# Reading a minibinder interface on a ParB/Sulfiredoxin domain protein

The target is a ParB/Sulfiredoxin domain-containing protein from an unclassified member of Candidatus Gastranaerophilales, and the sequence used here may be just one of its domains.

Target sequence: METTKDYERFKLLEFNRKGLDRKHINKIKDSISKNGYIGNPILVNDDFEIFDGQHRFTALKEMGLEIPYEVRNIAYDSIIDLNITQKKWAIEDYVNYYCEKDKNPNYTRLKRLCNELKCGCNLILIMGFRACINGDIRKKVKDGSLSFKMEEELKVNQFYKNFMTIAQNLKMKPATKMCSALADLSTRRGFNWTIMINKTSKYPTLAYNCRTQEEFIVMLKNIYNFNTRLAENRI

The binder is a helical miniprotein of 73 residues.

Starting binder: MKEFDKEKYKGEAGKVKASEVADKKSFYKLIDKKLEEGDSPFWQAVYDAVKYYNVELGNESAVDEIANWLKSQ

Computed backbone of the complex, before any changes:
Amino acid sequence: METTKDYERFKLLEFNRKGLDRKHINKIKDSISKNGYIGNPILVNDDFEIFDGQHRFTALKEMGLEIPYEVRNIAYDSIIDLNITQKKWAIEDYVNYYCEKDKNPNYTRLKRLCNELKCGCNLILIMGFRACINGDIRKKVKDGSLSFKMEEELKVNQFYKNFMTIAQNLKMKPATKMCSALADLSTRRGFNWTIMINKTSKYPTLAYNCRTQEEFIVMLKNIYNFNTRLAENRI
Amino acid sequence: MKEFDKEKYKGEAGKVKASEVADKKSFYKLIDKKLEEGDSPFWQAVYDAVKYYNVELGNESAVDEIANWLKSQ
């Protein structure tokens, strides 16, 4: 087992880089601070590509500590196979799985709406739950416990109709972040879809290009409140 | 086809418990339950009518009228 501080020699594989979790790294750093490094060596191939220990490597590097490592000559296909078993499914993969495996009516309804409205599952979920997809929704999708009933379907269809009208009024692409912004606004006290539609029809020149959900919220809120005399009618 | 045909389905309506349609949330739950239990022309027609009135017309009163009719049978 050898050690080095030559951090630039080590290479993180693309799919390992995407799997790095800041909370896990911080936890390892805290442990090292308290107990010293007691972990196994970082495993690399002859090209110094890390195939085991990417979180531990990142923690040691950030702390300026020596990297204990071991060179093992394994085939590149073995590295890929090791990491494929940890591939994260997208929401669509879980939807397809539960539709096929157990004919789950919640997922069948979700998939049918995606097809009918020609929207991705993420967009349908935002519209049905009137919120950005959070960890709780994502967990329910993954474990098969998602509840997506007639109430959610009606919310999707109503939202979609209003959202497409607003996007058309503003001559804007019906982007995911615009959808999420409307979902946020739609849950605010006093929000009225008819007012939003009428204001975007009357004042489309108040619209501007937005990149983030927060920018869309500000823009749409400004249009909603424009020429609203009573403060109680503002959102 | 767009209007709900009460006369056609009067016999089916008599099987509905008033407590199951006491509010909109209960009504929607009943529709979901009945459609999941199997093929039902009646419950499919109820579903289609609620969707049409709620979404296409934005007419919650018309949805309430279906629920109230079921309650009264």

The site is mostly helical and spans two stretches of the target, Pro105 to Glu116 and Lys149 to Lys161. Hydrophobic Met150 and Leu154 sit among charged and polar neighbors, facing the binder's second and third helices. Every structure and binding effect here is a prediction, not a measurement.

Each variant is compared with the parent sequence, meaning the best design so far. Substitutions are always in the binder.

## 1. Lys25Arg/Ile31Leu/Glu36Trp

Problem: Would Lys25Arg/Ile31Leu/Glu36Trp hurt how this binder sticks to the target?

Solution: Yes, it's predicted to hurt, and the parent sequence stays. All three positions lie in helix 2, where Lys25 grazes the target's Glu151, Ile31 rests on its Met150, and Glu36 touches its Pro105 while pairing with Lys149. Tryptophan cannot form that salt bridge, which may matter, but the variant has no reliable modelled pose to inspect.

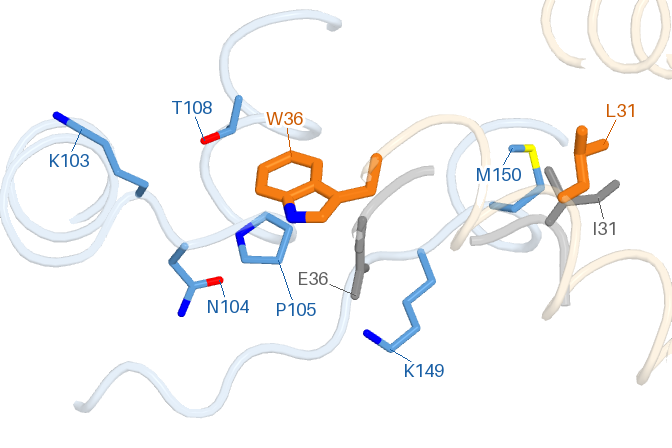
Glu36Trp and Ile31Leu near the target's Pro105, Lys149 and Met150, with old side chains gray, new ones orange and target residues blue. The close-ups each come from a single predicted structure, whose polar contacts are dashed; the text goes by what most predictions agree on, which may be fewer bonds.

## 2. Val55Asp

Problem: Does Val55Asp improve complementarity at the interface?

Solution: No, predicted binding worsens, so valine stays. In helix 3, Val55 packs against the target's Asn157 and makes a backbone hydrogen bond to its Lys161. Aspartate still touches Asn157 and adds a hydrogen bond to it, but the Lys161 link disappears. That loss, or the cost of stripping water from a carboxylate, may outweigh the new bond.

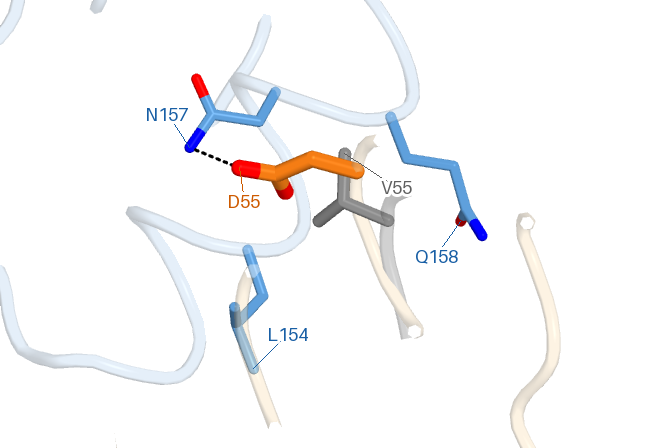
Val55Asp beside the target's Leu154, Asn157 and Gln158.

## 3. Phe27Leu

Problem: Describe how the Phe27Leu variant binds compared with the parent sequence.

Solution: It is expected to bind about as well, and is not kept. Neither side chain at this helix 2 position makes lasting contact with the target. Elsewhere, the binder's Lys51 loses both a salt bridge to the target's Glu153 and an unfavorable approach to its Arg112, changes that may cancel.

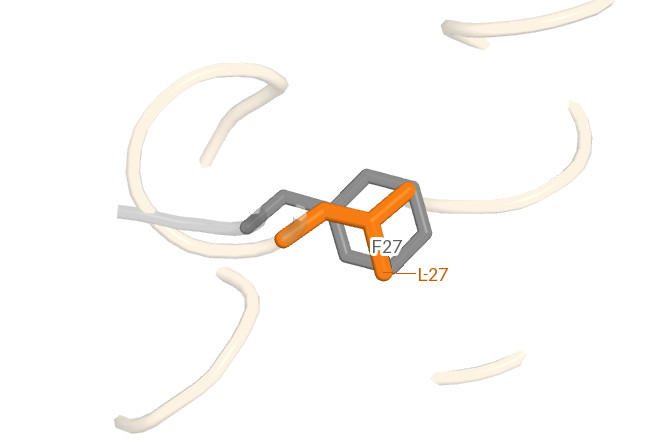
Phe27Leu, with no target residue near enough to draw.

## 4. Ser19Glu/Gln44Trp/Tyr47Ala

Problem: My colleague thinks Ser19Glu/Gln44Trp/Tyr47Ala binds more poorly than the parent sequence. Is that true?

Solution: No, it is predicted to bind far more strongly, and becomes the parent sequence. In helix 3, Gln44 has no steady partner, whereas Trp44 lies against the target's Thr108, Arg109 and Arg112. A broad indole ring suits arginine's long chain and flat, charged tip.

Ala47 keeps tyrosine's contact with the target's Met150 but gives up its packing and hydrogen bond with Glu153. The smaller residue may let its neighbors settle closer: the binder's Asp48 now pairs with Arg112, though it also nears the like-charged Glu153, and its Lys51 packs on Glu153 and clears Arg112. The binder's Ile31 leaves Met150, and its Asn54 loses a hydrogen bond to Gln158. Position 19, in helix 1, stays off the interface. Since the substitutions arrive together, none earns sole credit.

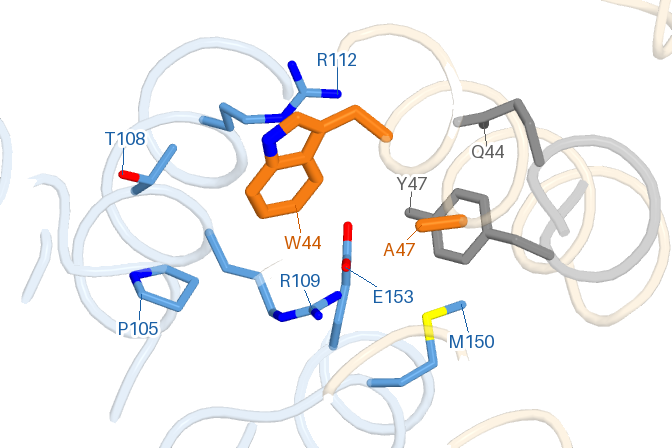
Tyr47Ala and Gln44Trp with the target's Thr108, Arg109, Arg112, Met150 and Glu153.

## 5. Lys71Leu

Problem: Say we engineer Lys71Leu into the binder. Gain, loss, or no real change?

Solution: A large predicted loss, so Lys71 stays. Neither residue at this helix 4 position engages the target. The binder's Val55 loses its backbone bond to the target's Lys161, while its Asn54 gains packing on Leu154. These small shifts do not readily explain so large a drop.

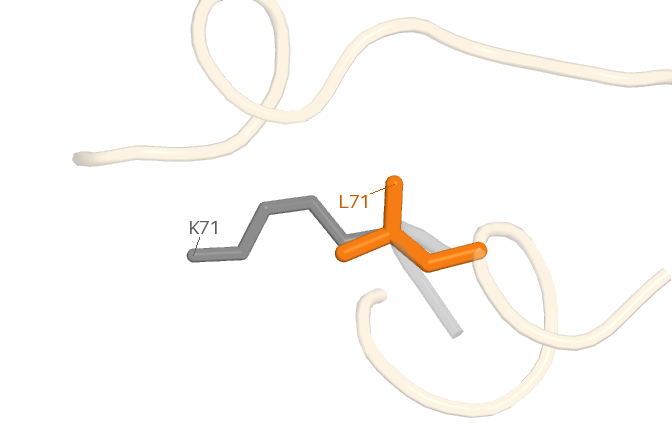
Lys71Leu, with no target residue close enough to show.

## 6. Leu35Phe/Glu36Ile/Asp48Glu/Glu56Gly

Problem: Would Leu35Phe/Glu36Ile/Asp48Glu/Glu56Gly weaken the binder's hold?

Solution: Yes, it's predicted to hurt badly, and is dropped. In the parent sequence, the binder's Glu36 and Asp48 pair with the target's Lys149 and Arg112, while its Leu35 brushes Pro105 and Arg109 and its Glu56 brushes Lys161. Isoleucine removes a charge, glutamate lengthens an acidic side chain, phenylalanine adds bulk, and glycine can loosen a helix. With no trustworthy pose, these remain possible causes only.

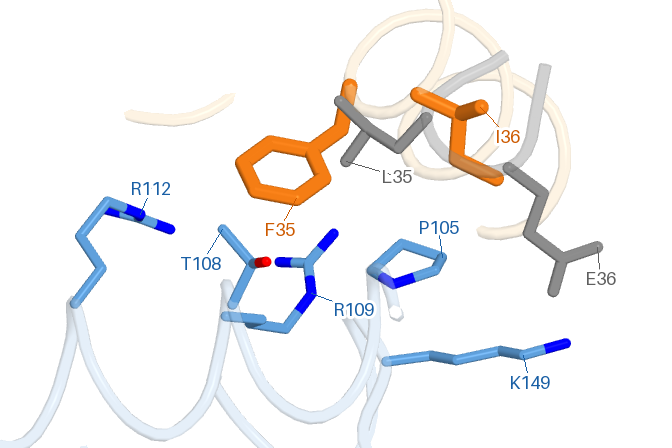
Leu35Phe and Glu36Ile near the target's Pro105, Arg109 and Lys149.

## 7. Lys6Tyr/Asn54Leu/Gly58Asp/Ala67Arg

Problem: Does Lys6Tyr/Asn54Leu/Gly58Asp/Ala67Arg improve the fit to the target?

Solution: Yes, predicted binding improves, and all four carry forward. In helix 3, Asn54 only skims the target's Leu154, whereas Leu54 packs against it. Matching hydrophobic side chains is a plausible source of the gain. Loop positions 6 and 58 and helix 4 position 67 make no steady target contact, though they could contribute indirectly.

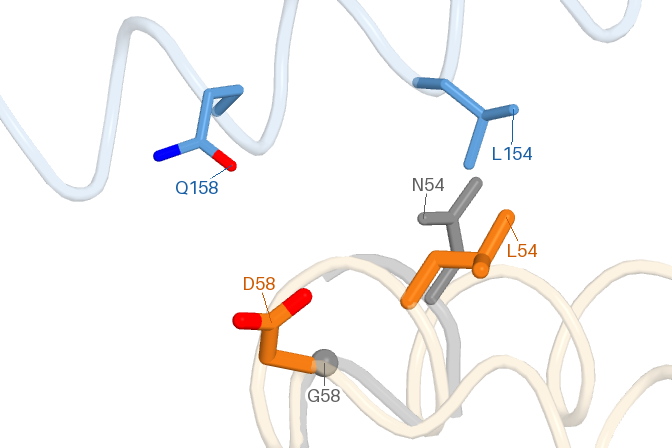
Asn54Leu and Gly58Asp, with the target's Leu154 and Gln158.

## 8. Trp44Gln/Asp48Glu/Asp58Gly/Lys71Arg

Problem: How does Trp44Gln/Asp48Glu/Asp58Gly/Lys71Arg bind compared with the parent sequence?

Solution: Far more weakly, by prediction, so it is set aside. Gln44 loses tryptophan's packing on the target's Thr108, Arg109 and Arg112, and Glu48 loses the Arg112 salt bridge despite keeping its charge. The binder's Ala47 leaves Met150, and its Lys51 stops packing on Glu153 and Asn157 and approaches the like-charged Arg112. Helix 3 seems to sit differently, and restored contacts from the binder's Ile31 and Glu56 evidently fail to compensate. Positions 58 and 71 remain off the interface.

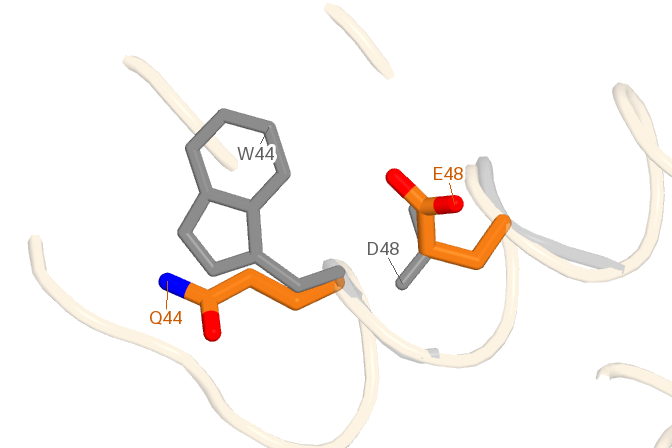
Trp44Gln and Asp48Glu, with the old binder laid onto the new pose and no target residue near enough to draw.

## 9. Asp32Trp/Leu35Ala/Ala47Val/Val55Tyr

Problem: Is my colleague right that Asp32Trp/Leu35Ala/Ala47Val/Val55Tyr binds more poorly than the parent sequence?

Solution: Yes, predicted binding is much poorer, and the parent sequence stands. In helix 2, Asp32 pairs with the target's Arg109, packs on Lys149 and Met150, and hydrogen bonds to the Met150 backbone. Tryptophan cannot reproduce that polar network. Val47 and Tyr55 could crowd the target at Met150 and Asn157, while Ala35 trims a marginal contact. No dependable pose emerges to separate these effects.

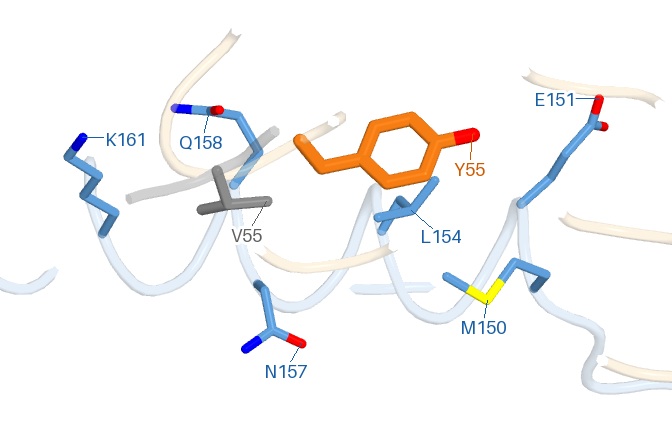
Val55Tyr, with the variant laid onto the earlier design's pose near the target's Leu154, Asn157, Gln158 and Lys161.

## 10. Tyr6Phe/Ala22Lys/Trp44Gln/Asp48Glu

Problem: Suppose we introduce Tyr6Phe/Ala22Lys/Trp44Gln/Asp48Glu. Gain, loss, or no real change?

Solution: A predicted loss, and nothing carries forward. Position 6 and helix 1 position 22 have no steady target partners. As in variant 8, Gln44 and Glu48 both disengage from the target's Arg112, and the binder's Ala47 and Lys51 lose packing. Seeing the same shifts with different accompanying substitutions points to the shared pair.

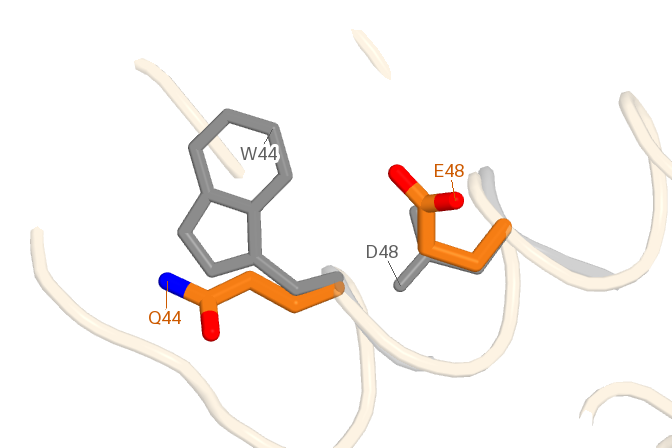
Trp44Gln and Asp48Glu, shown with the old binder superposed on the new pose and no target residue in range.

## 11. Phe27Leu

Problem: Would Phe27Leu hurt binding in the current parent sequence?

Solution: No, it should actually help according to the prediction, and it is kept. Position 27 still has no steady target contact, so the contacts do not explain the gain. Leucine might alter the binder's internal packing, but its neutral result in variant 3 suggests any benefit depends on the surrounding sequence.

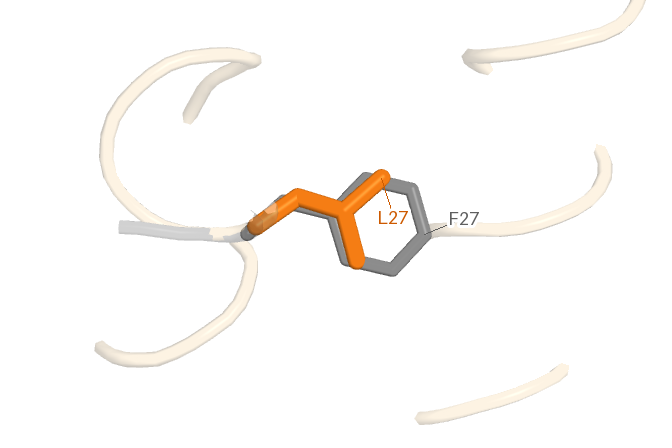
Phe27Leu, with no target residue within drawing distance.

## 12. Tyr6Phe/Lys24Tyr/Trp44Gln/Asp48Glu

Problem: Does Tyr6Phe/Lys24Tyr/Trp44Gln/Asp48Glu make the interface more complementary?

Solution: No, predicted binding worsens sharply, so the parent sequence stays. Positions 6 and 24 remain off the interface. Gln44 and Glu48 again let go of the target, and the binder's Lys51 loses its packing on Glu153 and Asn157 and its hydrogen bond to Asn157. In helix 2, Lys25 gains a salt bridge to the target's Glu151 and Ile31 returns to Met150, apparently too little to offset the damage along helix 3.

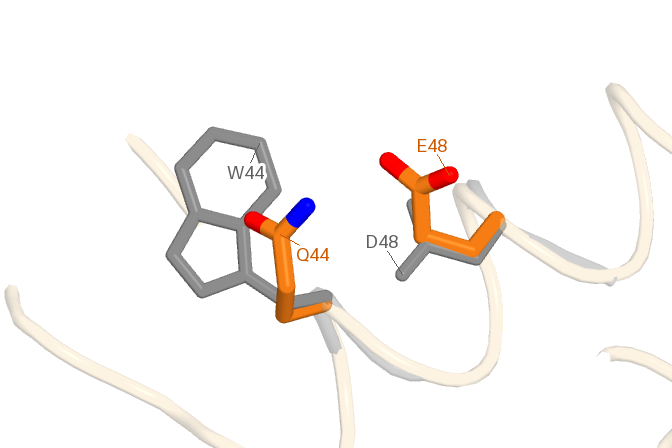
Trp44Gln and Asp48Glu, with the old binder overlaid on the new pose and no target residue close enough to appear.

## 13. Met1Gly/Ala47Gln/Lys51Arg

Problem: Describe how Met1Gly/Ala47Gln/Lys51Arg binds relative to the parent sequence.

Solution: It is predicted to bind more weakly, and is not adopted. Gln47 still touches the target's Met150 and adds hydrogen bonds to Arg109 and Glu153. Arg51 keeps lysine's salt bridges to Glu116 and Glu153 but lacks its hydrogen bond to Asn157. Gly1 drops a faint contact with Glu116. Meanwhile, the binder's Asp32 stops packing on Met150 and its Asp48 nears the like-charged Glu116. The larger side chains may buy their contacts at the expense of the surrounding fit.

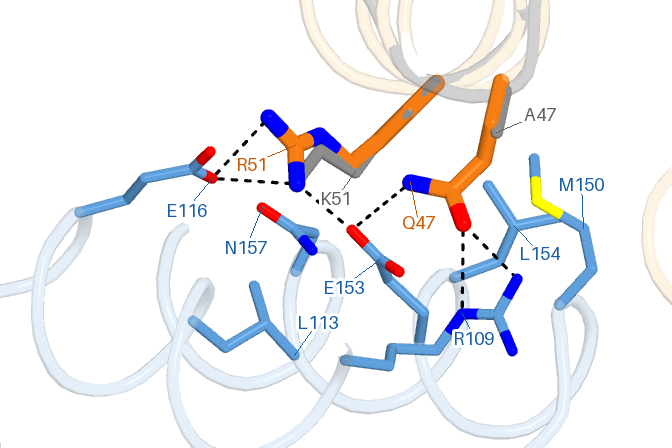
Lys51Arg and Ala47Gln among the target's Arg109, Glu116, Met150, Glu153 and Asn157.

## 14. Glu36Asp

Problem: A colleague expects Glu36Asp to bind more poorly than the parent sequence. Do you agree?

Solution: No, predicted binding is comparable, and Glu36 is retained. The shorter aspartate still pairs with the target's Lys149, whose flexible side chain can probably accommodate either acid.

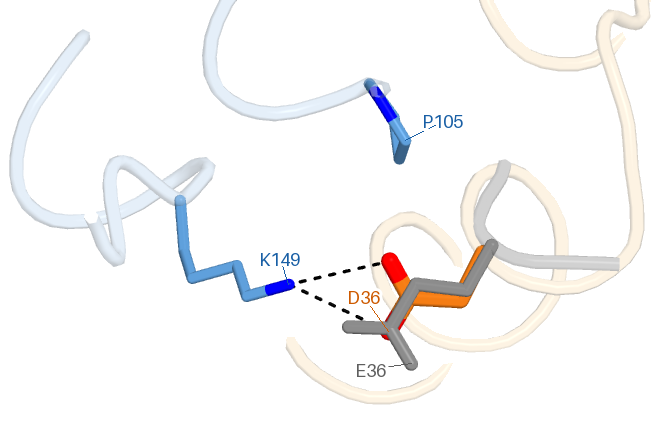
Glu36Asp near the target's Pro105 and Lys149.

## 15. Tyr28Phe/Leu35Glu/Lys51Phe/Glu56Leu

Problem: Say we build in Tyr28Phe/Leu35Glu/Lys51Phe/Glu56Leu. Gain, loss, or no real change?

Solution: A large predicted loss, leaving the parent sequence in place. Phe51 cannot replace lysine's salt bridges to the target's Glu116 and Glu153, making it a likely suspect. Phe28 keeps the ring that tyrosine lays across Met150, Glu151 and Leu154, and positions 35 and 56 touch the target only lightly beforehand. The variant has no credible pose, so the cause remains uncertain.

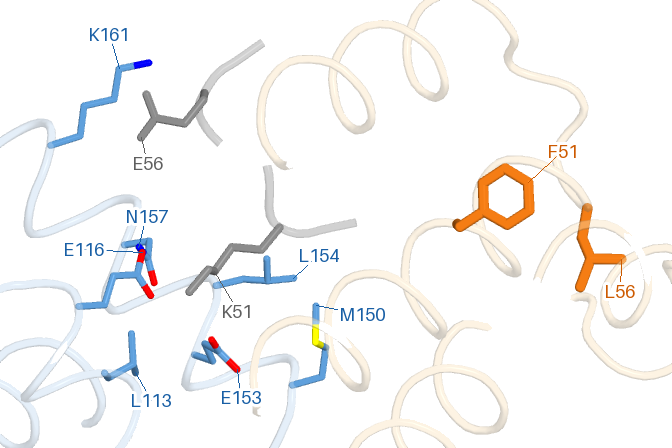
Lys51Phe and Glu56Leu, with the variant laid onto the earlier design's pose near the target's Glu116, Glu153, Asn157 and Lys161.

## What the target wants

The best design is variant 11, which carries Lys6Tyr/Ser19Glu/Phe27Leu/Gln44Trp/Tyr47Ala/Asn54Leu/Gly58Asp/Ala67Arg. It has a confidently modelled interface and is predicted to bind far better than the starting binder.

Final binder: MKEFDYEKYKGEAGKVKAEEVADKKSLYKLIDKKLEEGDSPFWWAVADAVKYYLVELDNESAVDEIRNWLKSQ

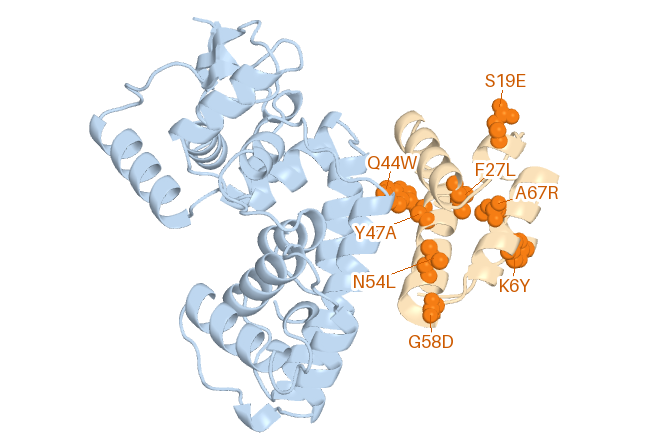
The final complex, with the target pale blue, the binder pale orange and side chains that differ from the start as orange spheres.

The predictions favor nonpolar cover for the target's Met150 and Leu154, supplied by the binder's Tyr28, small Ala47, Val50 and Leu54, with Val55 alongside on the target's Asn157. They also favor tryptophan at position 44, against the target's Thr108, Arg109 and Arg112, together with aspartate at 48, though the two are never tested separately.

Around this packing, the favored charges complement the target's: Asp32 for Arg109, Asp48 for Arg112, either acid at 36 for Lys149, and Lys51 for Glu116 and Glu153.

The predictions argue against aspartate at 55, leucine at 71, and replacing Trp44 and Asp48 with glutamine and glutamate. More tentatively, since these changes come only in groups, they discourage enlarging Ala47 or trading the charges at 32, 36 and 51 for hydrophobic side chains.